# Designing a nanobody against an Arthrobacter DUF6966 protein

The target is a DUF6966 domain-containing protein from Arthrobacter, possibly a single domain of it. Its binding site consists mostly of helices, with a short stretch of loop, and mixes charged, polar and aliphatic side chains.

Target sequence: MGKLKWRVLFPWRGNSRARRRVELMTDLSQLNRLLDDCDVRHWPSWASQGLVLLESDEPRGLSHIRRAYGGMGSLNDVILSVRNGHRLAVEDEKAVNDQFRALCSLVYDHTVWLQEDLEGMRLR

Starting nanobody (VHH): QVQLQESGGGLVQAGGSLRLSCAASERTDDIASMGWFRQGPGKEREFAAAIAWIAGTTYYADSVKGRFTISRDNDKNTVYLQMNSLKPDDTAVYYCAASDSVRISENGFRRGYKYWGQGTQVTVSS

Modelled complex:
Amino acid sequence: MGKLKWRVLFPWRGNSRARRRVELMTDLSQLNRLLDDCDVRHWPSWASQGLVLLESDEPRGLSHIRRAYGGMGSLNDVILSVRNGHRLAVEDEKAVNDQFRALCSLVYDHTVWLQEDLEGMRLR
Amino acid sequence: QVQLQESGGGLVQAGGSLRLSCAASERTDDIASMGWFRQGPGKEREFAAAIAWIAGTTYYADSVKGRFTISRDNDKNTVYLQMNSLKPDDTAVYYCAASDSVRISENGFRRGYKYWGQGTQVTVSS
């Protein structure tokens, strides 16, 4: 059976680099689907390119993903809402944004971990 | 191919408790929420409870609120339904299901349900 790790706090699952990379790609793919389902502009293309780069040129993929965070207008400043022109029902706004925020957080955590591992600078 | 496997069903007296489990064979990017539906004798299948897989938010049908608790263990790709204060009306086949959406719009959590378990029988005797 497949087993996924949401955080590195569960020691019985291990914390291998390969598994973190798979988790990052799964979370980023789910984030892409969520954004595309809401008809969000720009960010689905960014997510798709991140996935391609992670497979073909991992260091560039990690940098590409990480550049989306921080500052005004970044990925984590996006609010999914009918008022902002996104495709969803008002009653779904809380659930969809909660999921979006959680996915953004997981994608960030995995990206930073992998980048630090690649650079030999990972804090233990 | 994702498979959902329920367990924990059985026969229980009214007022009793049961805990259902549902394990997903793997995590995929198209599982955003998991939940439980039930179908009683001569009734249509109805939503009982759901949990957003990543965010952990829970949702309950009014008929089970306060008596049933849904929870998850993401490391095991498993959801649980703790059923307390069971009534004869809770007798049903309970189905685990997984959806590619966390949306709660008009169809409840029925939209996008791609994966279904085979069901587990819960029988509550008076």
């Amino acid at each position: 059976m497949g087993k996924l790790k949401w955080r590195v706090l569960f020691p019985w699952r291990g914390n291998s680099r390969a598994r973190r990379r798979v988790e990052l790609m799964t979370d980023l793919s789910q984030l892409n689907r969520l954004l595309d389902d809401c008809d969000v502009r720009h960010w689905p293309s960014w997510a798709s390119q991140g996935l391609v780069l992670l497979e073909s040129d991992e260091p560039r993929g990690l940098s590409h993903i990480r550049r989306a965070y921080g500052g005004m207008g970044s990925l984590n400043d996006v609010i999914l809402s009918v008022r902002n022109g996104h495709r969803l029902a008002v009653e779904d706004e809380k659930a969809v944004n909660d999921q979006f925020r959680a996915l953004c957080s997981l994608v960030y955590d995995h990206t930073v971990w992998l980048q630090e591992d690649l650079e030999g600078m990972r804090l233990r | 191919q994702v498979q959902l496997q329920e367990s924990g069903g059985g026969l229980v007296q009214a007022g009793g408790s049961l805990r259902l489990s549902c394990a997903a064979s793997e995590r995929t990017d198209d599982i955003a929420s998991m939940g439980w539906f039930r179908q009683g004798p001569g009734k249509e299948r109805e939503f009982a409870a759901a949990i957003a897989w990543i965010a952990g938010t829970t949702y309950y049908a009014d008929s089970v609120k306060g008596r049933f608790t849904i929870s998850r263990d993401n490391d095991k790709n498993t959801v649980y339904l703790q059923m307390n204060s069971l009534k004869p009306d809770d007798t049903a086949v309970y189905y685990c299901a997984a959806s590619d959406s966390v949306r709660i719009s008009e169809n409840g959590f029925r939209r996008g349900y791609k994966y279904w378990g085979q069901g587990t029988q819960v029988t509550v005797s008076s």

All structures and binding effects described here are computed, and none has been measured. Each round replaces nanobody residues in the parent sequence, the best design so far. Numbering runs sequentially along each chain rather than following an antibody scheme.

## Round 1

The replacements are aspartate 29 to glycine in CDR1, and arginine 103 to proline and asparagine 107 to serine in CDR3. Asp29 hydrogen-bonds to target Ser29 and Gln30. Arg103 bonds to the target backbone at Asp37 and Arg87 and rests against Leu88 and Asp92, while Asn107 has no stable partner.

The variant is a much poorer predicted binder and cannot be placed reliably on the target. Proline, which restricts the backbone, may distort CDR3.

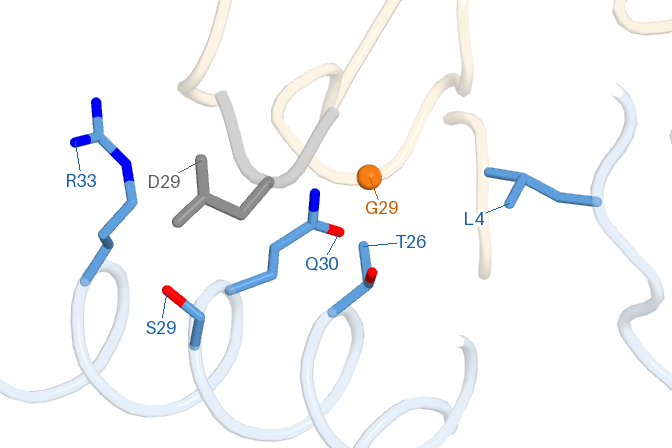
Aspartate 29 to glycine near target Ser29, Gln30 and Arg33, with the old side chain gray, the new residue orange and the target blue. Dashes in these pictures mark polar contacts in a single prediction; the discussion ignores those that don't recur across predictions.

## Round 2

Aspartate 29 to glycine and asparagine 107 to serine now accompany arginine 103 to glutamine. The original contacts are those of round 1.

The result is a predicted gain, and this variant becomes the parent sequence. Gln103 keeps the contacts with target Arg87, Leu88 and Asp92, Ser107 hydrogen-bonds to Glu91, and Gly29 makes backbone bonds to Gln30 and Arg33. The nanobody shifts, gaining backbone bonds from its Ala32 and Ile54 to target Gln99 but losing the salt bridge from its Arg27 to target Asp27. Only position 103 separates this variant from the previous one, so glutamine probably permits a loop shape that proline prevents.

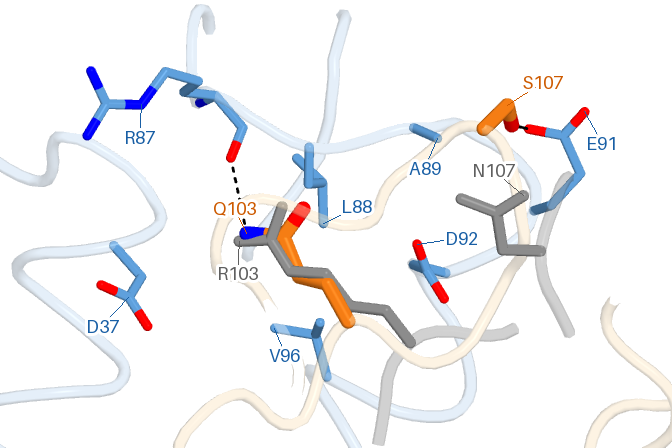
Arginine 103 to glutamine and asparagine 107 to serine near target Arg87, Glu91 and Asp92.

## Round 3

This round combines tryptophan 53 to glutamine in CDR2 with serine 105 to arginine and arginine 111 to tryptophan in CDR3. Ser105 lies against target Glu91 and hydrogen-bonds to Asp92 through both backbone and side chain. Trp53 and Arg111 only graze target Gln99 and Asp37, respectively.

A large predicted loss follows, with no dependable binding geometry. Despite the acidic neighbors, arginine may be too long to replace serine, although the other replacements could also be responsible.

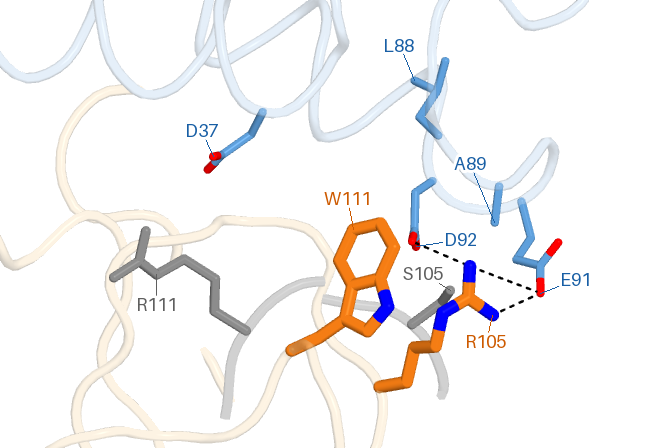
Serine 105 to arginine and arginine 111 to tryptophan near target Asp37, Glu91 and Asp92.

## Round 4

The sole replacement is tyrosine 113 to alanine, at a CDR3 position without lasting target contact.

This variant is a better predicted binder and becomes the parent sequence. Ala113 does not engage the target either, and nanobody Gln103 loses its bond to the backbone of target Arg87. The contacts do not explain the gain.

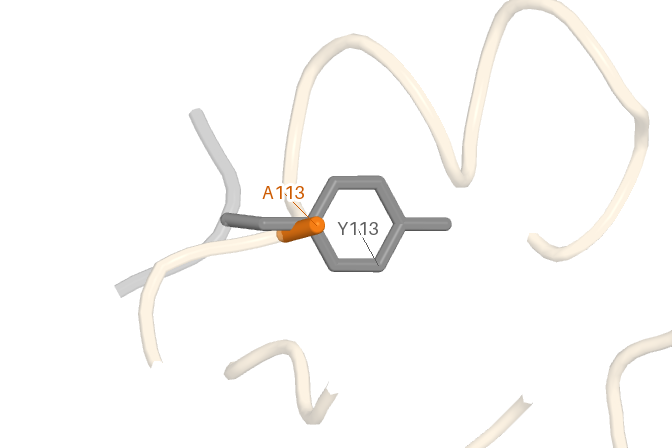
Tyrosine 113 to alanine, with no target residue near enough to draw.

## Round 5

Alanine 55 to proline and tyrosine 59 to serine in CDR2 join isoleucine 104 to leucine in CDR3. Ala55 sits against target Asp98 and Gln99, making a backbone bond to the latter. Tyr59 brushes target Glu91, while Ile104 touches Ala95 and bonds through its backbone to Asp92.

Predicted binding is far poorer, and no convincing complex emerges. Proline lacks an amide hydrogen and could disrupt the backbone bonding to target Gln99, but its effect is not isolated.

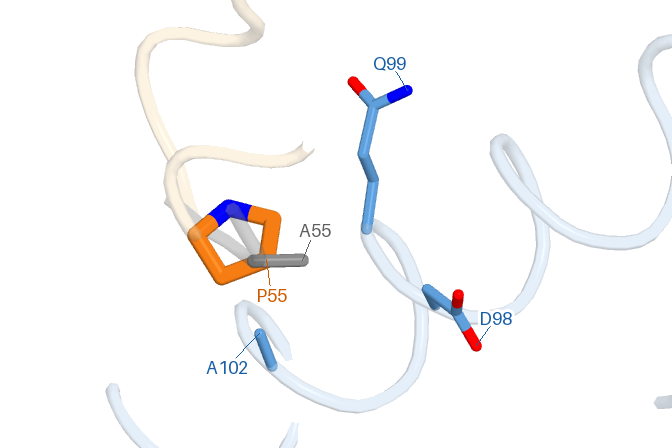
Alanine 55 to proline near target Asp98, Gln99 and Ala102.

## Round 6

The replacement is threonine 57 to arginine in CDR2. Thr57 rests against target Lys94 and Ala95 and hydrogen-bonds to Asp98.

The predicted loss is large. Arg57 keeps both packing partners and forms a salt bridge with target Asp98, so the contacts offer no clear explanation. Confining a long, flexible cation beside target Lys94 may cost more than the bridge returns.

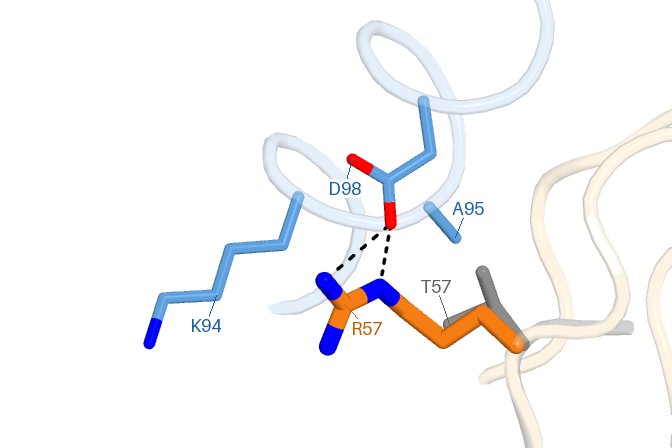
Threonine 57 to arginine near target Lys94, Ala95 and Asp98.

## Round 7

Next comes threonine 57 to tyrosine, again replacing the residue that meets target Lys94, Ala95 and Asp98.

The variant is a much poorer predicted binder, with no trustworthy placement. Tyrosine retains a hydroxyl but carries it on a large ring, which probably does not fit so close to the helix.

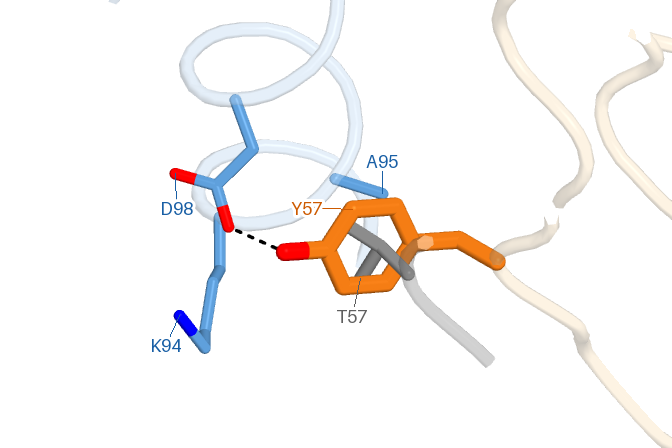
Threonine 57 to tyrosine beside target Lys94, Ala95 and Asp98.

## Round 8

Arginine 27 to glycine and aspartate 30 to phenylalanine in CDR1 accompany tryptophan 53 to tyrosine. All three original residues touch the target lightly: Arg27 at Thr26, Asp30 at Gln30 and Arg33, and Trp53 at Gln99.

Together they give a predicted loss. Phe30 settles against target Gln30 and Arg33, but the nanobody moves, losing the backbone bond from its Ala32 to target Gln99 and the contact of its Thr57 with target Lys94. The new packing may not compensate for these losses.

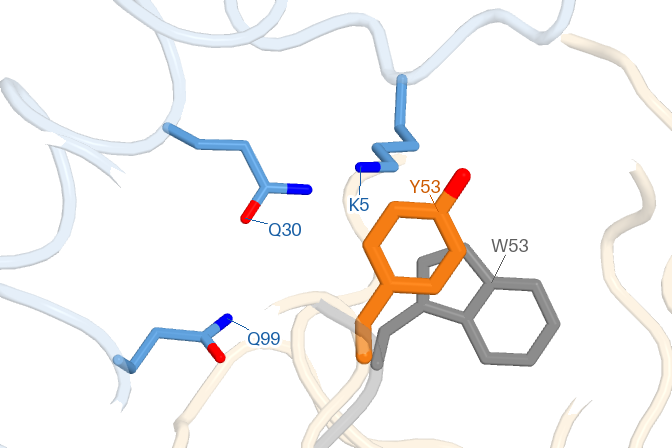
Tryptophan 53 to tyrosine near target Lys5, Gln30 and Gln99.

## Round 9

Glycine 29 to aspartate restores a starting residue. In the parent sequence, Gly29 makes a backbone bond to target Gln30.

Predicted binding is essentially unchanged, and glycine stays. Asp29 hydrogen-bonds to target Ser29 and forms a salt bridge and a backbone bond with Arg33. These may only repay the cost of stripping water from the charged groups. The result also suggests that glycine was not the main source of the gain in round 2.

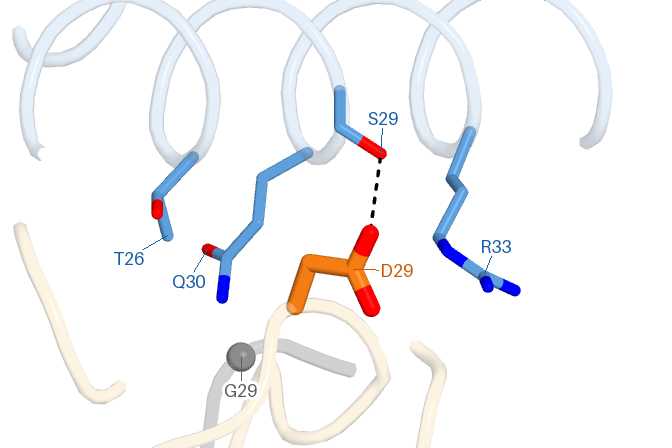
Glycine 29 to aspartate near target Ser29, Gln30 and Arg33.

## Round 10

The replacements are threonine 28 to alanine in CDR1, with threonine 57 to asparagine and tyrosine 59 to isoleucine in CDR2. Thr28 skims target Gln30 and Tyr59 skims Glu91, while Thr57 engages Lys94, Ala95 and Asp98.

The combination brings a large predicted loss. Ala28 still grazes target Gln30, Asn57 keeps Ala95 and Asp98 but loses Lys94, and Ile59 has no regular partner. A looser CDR2 fit is a plausible cause.

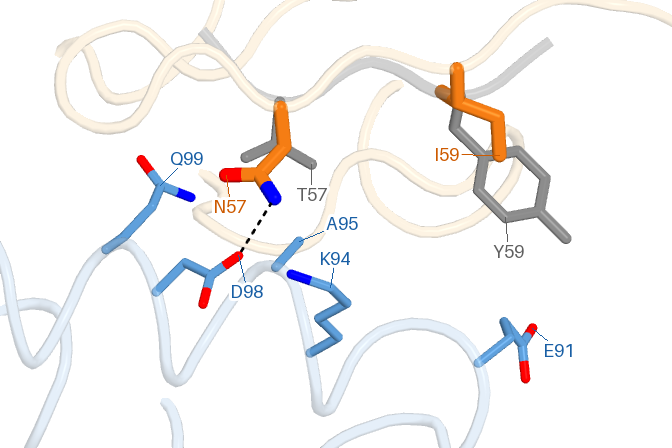
Threonine 57 to asparagine and tyrosine 59 to isoleucine near target Glu91, Lys94 and Asp98.

## Round 11

Alanine 55 to valine adds two methyl groups to a residue that lies against target Asp98 and Gln99.

This is a far poorer predicted binder. Val55 touches the same residues, but the nanobody shifts. Its positions 54 and 55 lose their backbone bonds to target Gln99, and its Thr57 loses target Lys94 and Asp98. The branched side chain probably pushes CDR2 out of place, outweighing new CDR3 bonds to target Asp37 and Arg87.

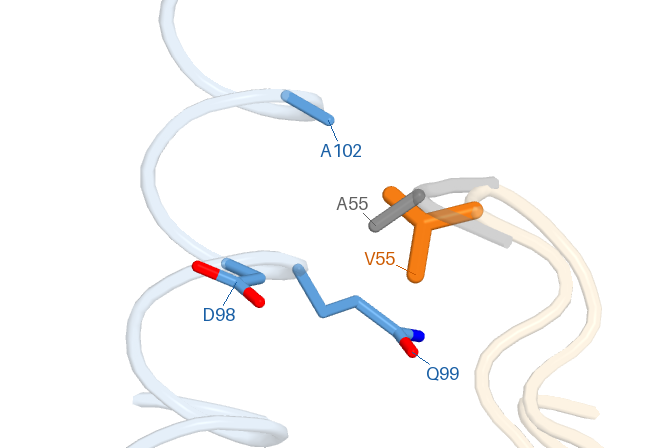
Alanine 55 to valine near target Asp98, Gln99 and Ala102.

## Round 12

Threonine 57 to asparagine now appears alone, at the position facing target Lys94, Ala95 and Asp98.

The outcome is a predicted loss. Asn57 touches target Ala95 and hydrogen-bonds to Asp98 but gives up Lys94, suggesting that threonine's compact, branched shape matters alongside its polarity. The larger loss in round 10 implies that the replacement at 28, at 59 or both added harm there.

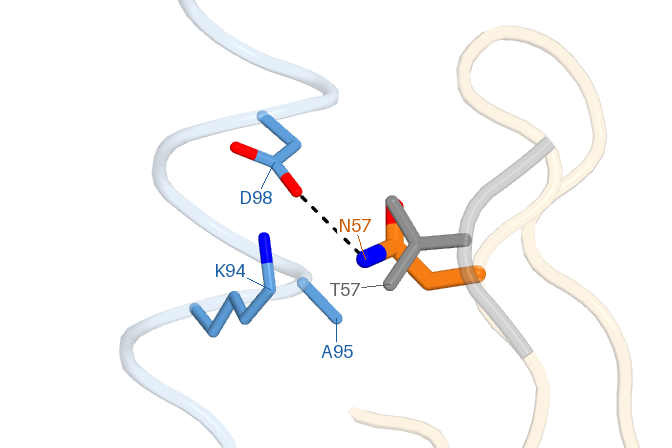
Threonine 57 to asparagine near target Lys94, Ala95 and Asp98.

## Round 13

Here threonine 57 to asparagine joins glutamine 103 to proline and glycine 108 to serine in CDR3. Thr57 has its usual helix contacts, while Gln103 leans on target Asp92 and Gly108 just reaches it.

The predicted loss is large, and the binding geometry is uncertain. Since Asn57 alone costs less, the CDR3 replacements probably contribute, with proline the likelier cause given rounds 1 and 2.

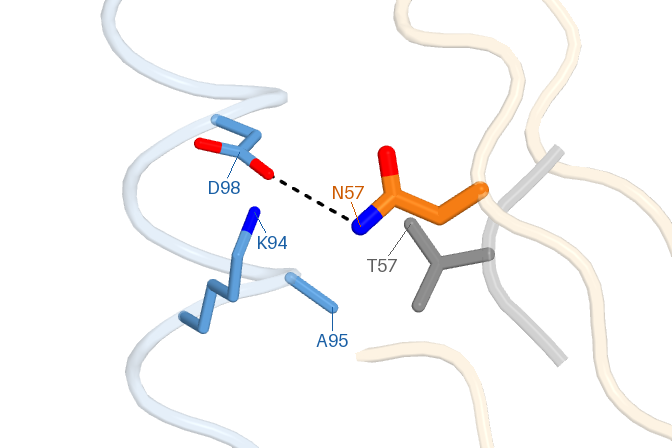
Threonine 57 to asparagine beside target Lys94, Ala95 and Asp98.

## Round 14

The replacement is valine 102 to arginine in CDR3. Val102 nestles among target Leu34, Val96 and Gln99.

The variant is a poorer predicted binder. Arg102 keeps target Leu34 and adds a backbone bond to Gln99, but loses Val96 and approaches the positive Arg33. Nanobody residues 31, 32 and 54 also lose backbone bonds to the target. Charge repulsion and a worse match to this largely nonpolar patch are likely reasons.

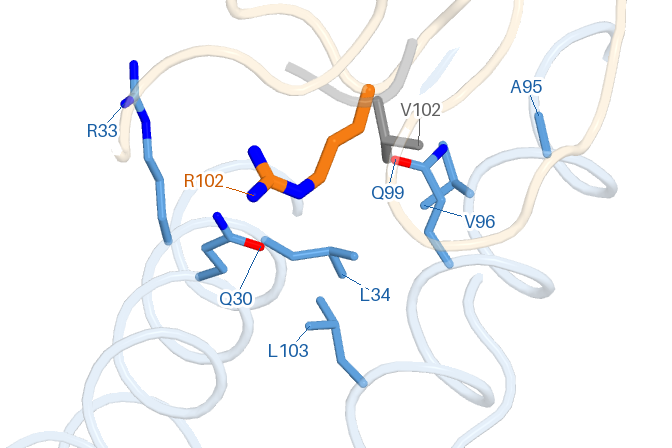
Valine 102 to arginine near target Arg33, Leu34, Val96 and Gln99.

## Round 15

This round combines glycine 29 to leucine, aspartate 30 to serine and alanine 55 to glycine. Gly29 bonds to target Gln30, Asp30 brushes Gln30 and Arg33, and Ala55 meets Asp98 and Gln99.

A large predicted loss results. Leu29 touches target Thr26 instead of Gln30, Ser30 grazes Arg33, and Gly55 has no stable contact. Nanobody Ala32 and Ile54 lose their bonds to target Gln99. Removing alanine's methyl group may loosen CDR2, although the CDR1 replacements could contribute.

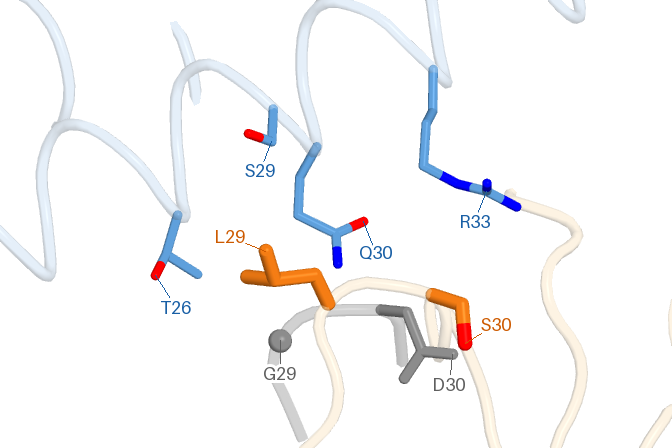
Glycine 29 to leucine and aspartate 30 to serine near target Thr26, Gln30 and Arg33.

## The final design and what the target favors

The best design comes from round 4 and is a much better predicted binder than the start. It carries aspartate 29 to glycine, arginine 103 to glutamine, asparagine 107 to serine and tyrosine 113 to alanine, and its interface is modelled with confidence.

Final sequence: QVQLQESGGGLVQAGGSLRLSCAASERTGDIASMGWFRQGPGKEREFAAAIAWIAGTTYYADSVKGRFTISRDNDKNTVYLQMNSLKPDDTAVYYCAASDSVQISESGFRRGAKYWGQGTQVTVSS

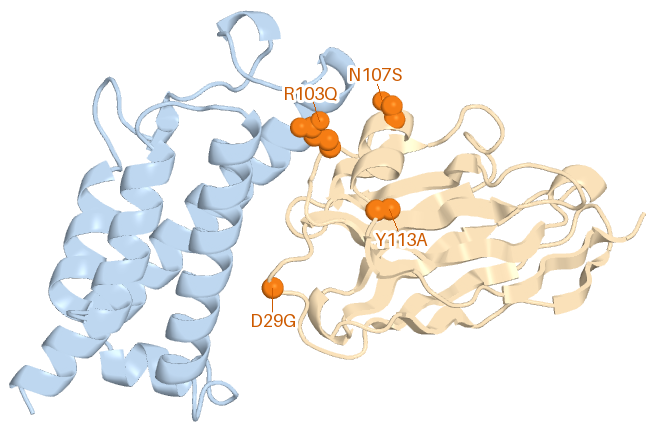
The final complex, with the target pale blue, the nanobody pale orange and side chains that differ from the start as orange spheres.

The predictions favor a close fit built on backbone hydrogen bonds: nanobody positions 29 and 31 to target Gln30, positions 32, 54 and 55 to target Gln99, and positions 104 and 105 to target Asp92.

Among the nanobody side chains tried, they prefer a small alanine at 55, a compact, hydrogen-bonding threonine at 57 and a nonpolar valine at 102. Ile54 and Ile104 supply aliphatic packing, while polar Gln103 and Ser105 meet target Asp92. Position 29 accepts glycine or aspartate, and alanine is preferred to tyrosine at 113. The predictions argue against larger residues at 55 or 57, arginine at 102 and proline at 103, and against gaining contacts at the expense of the backbone bonds to target Gln99.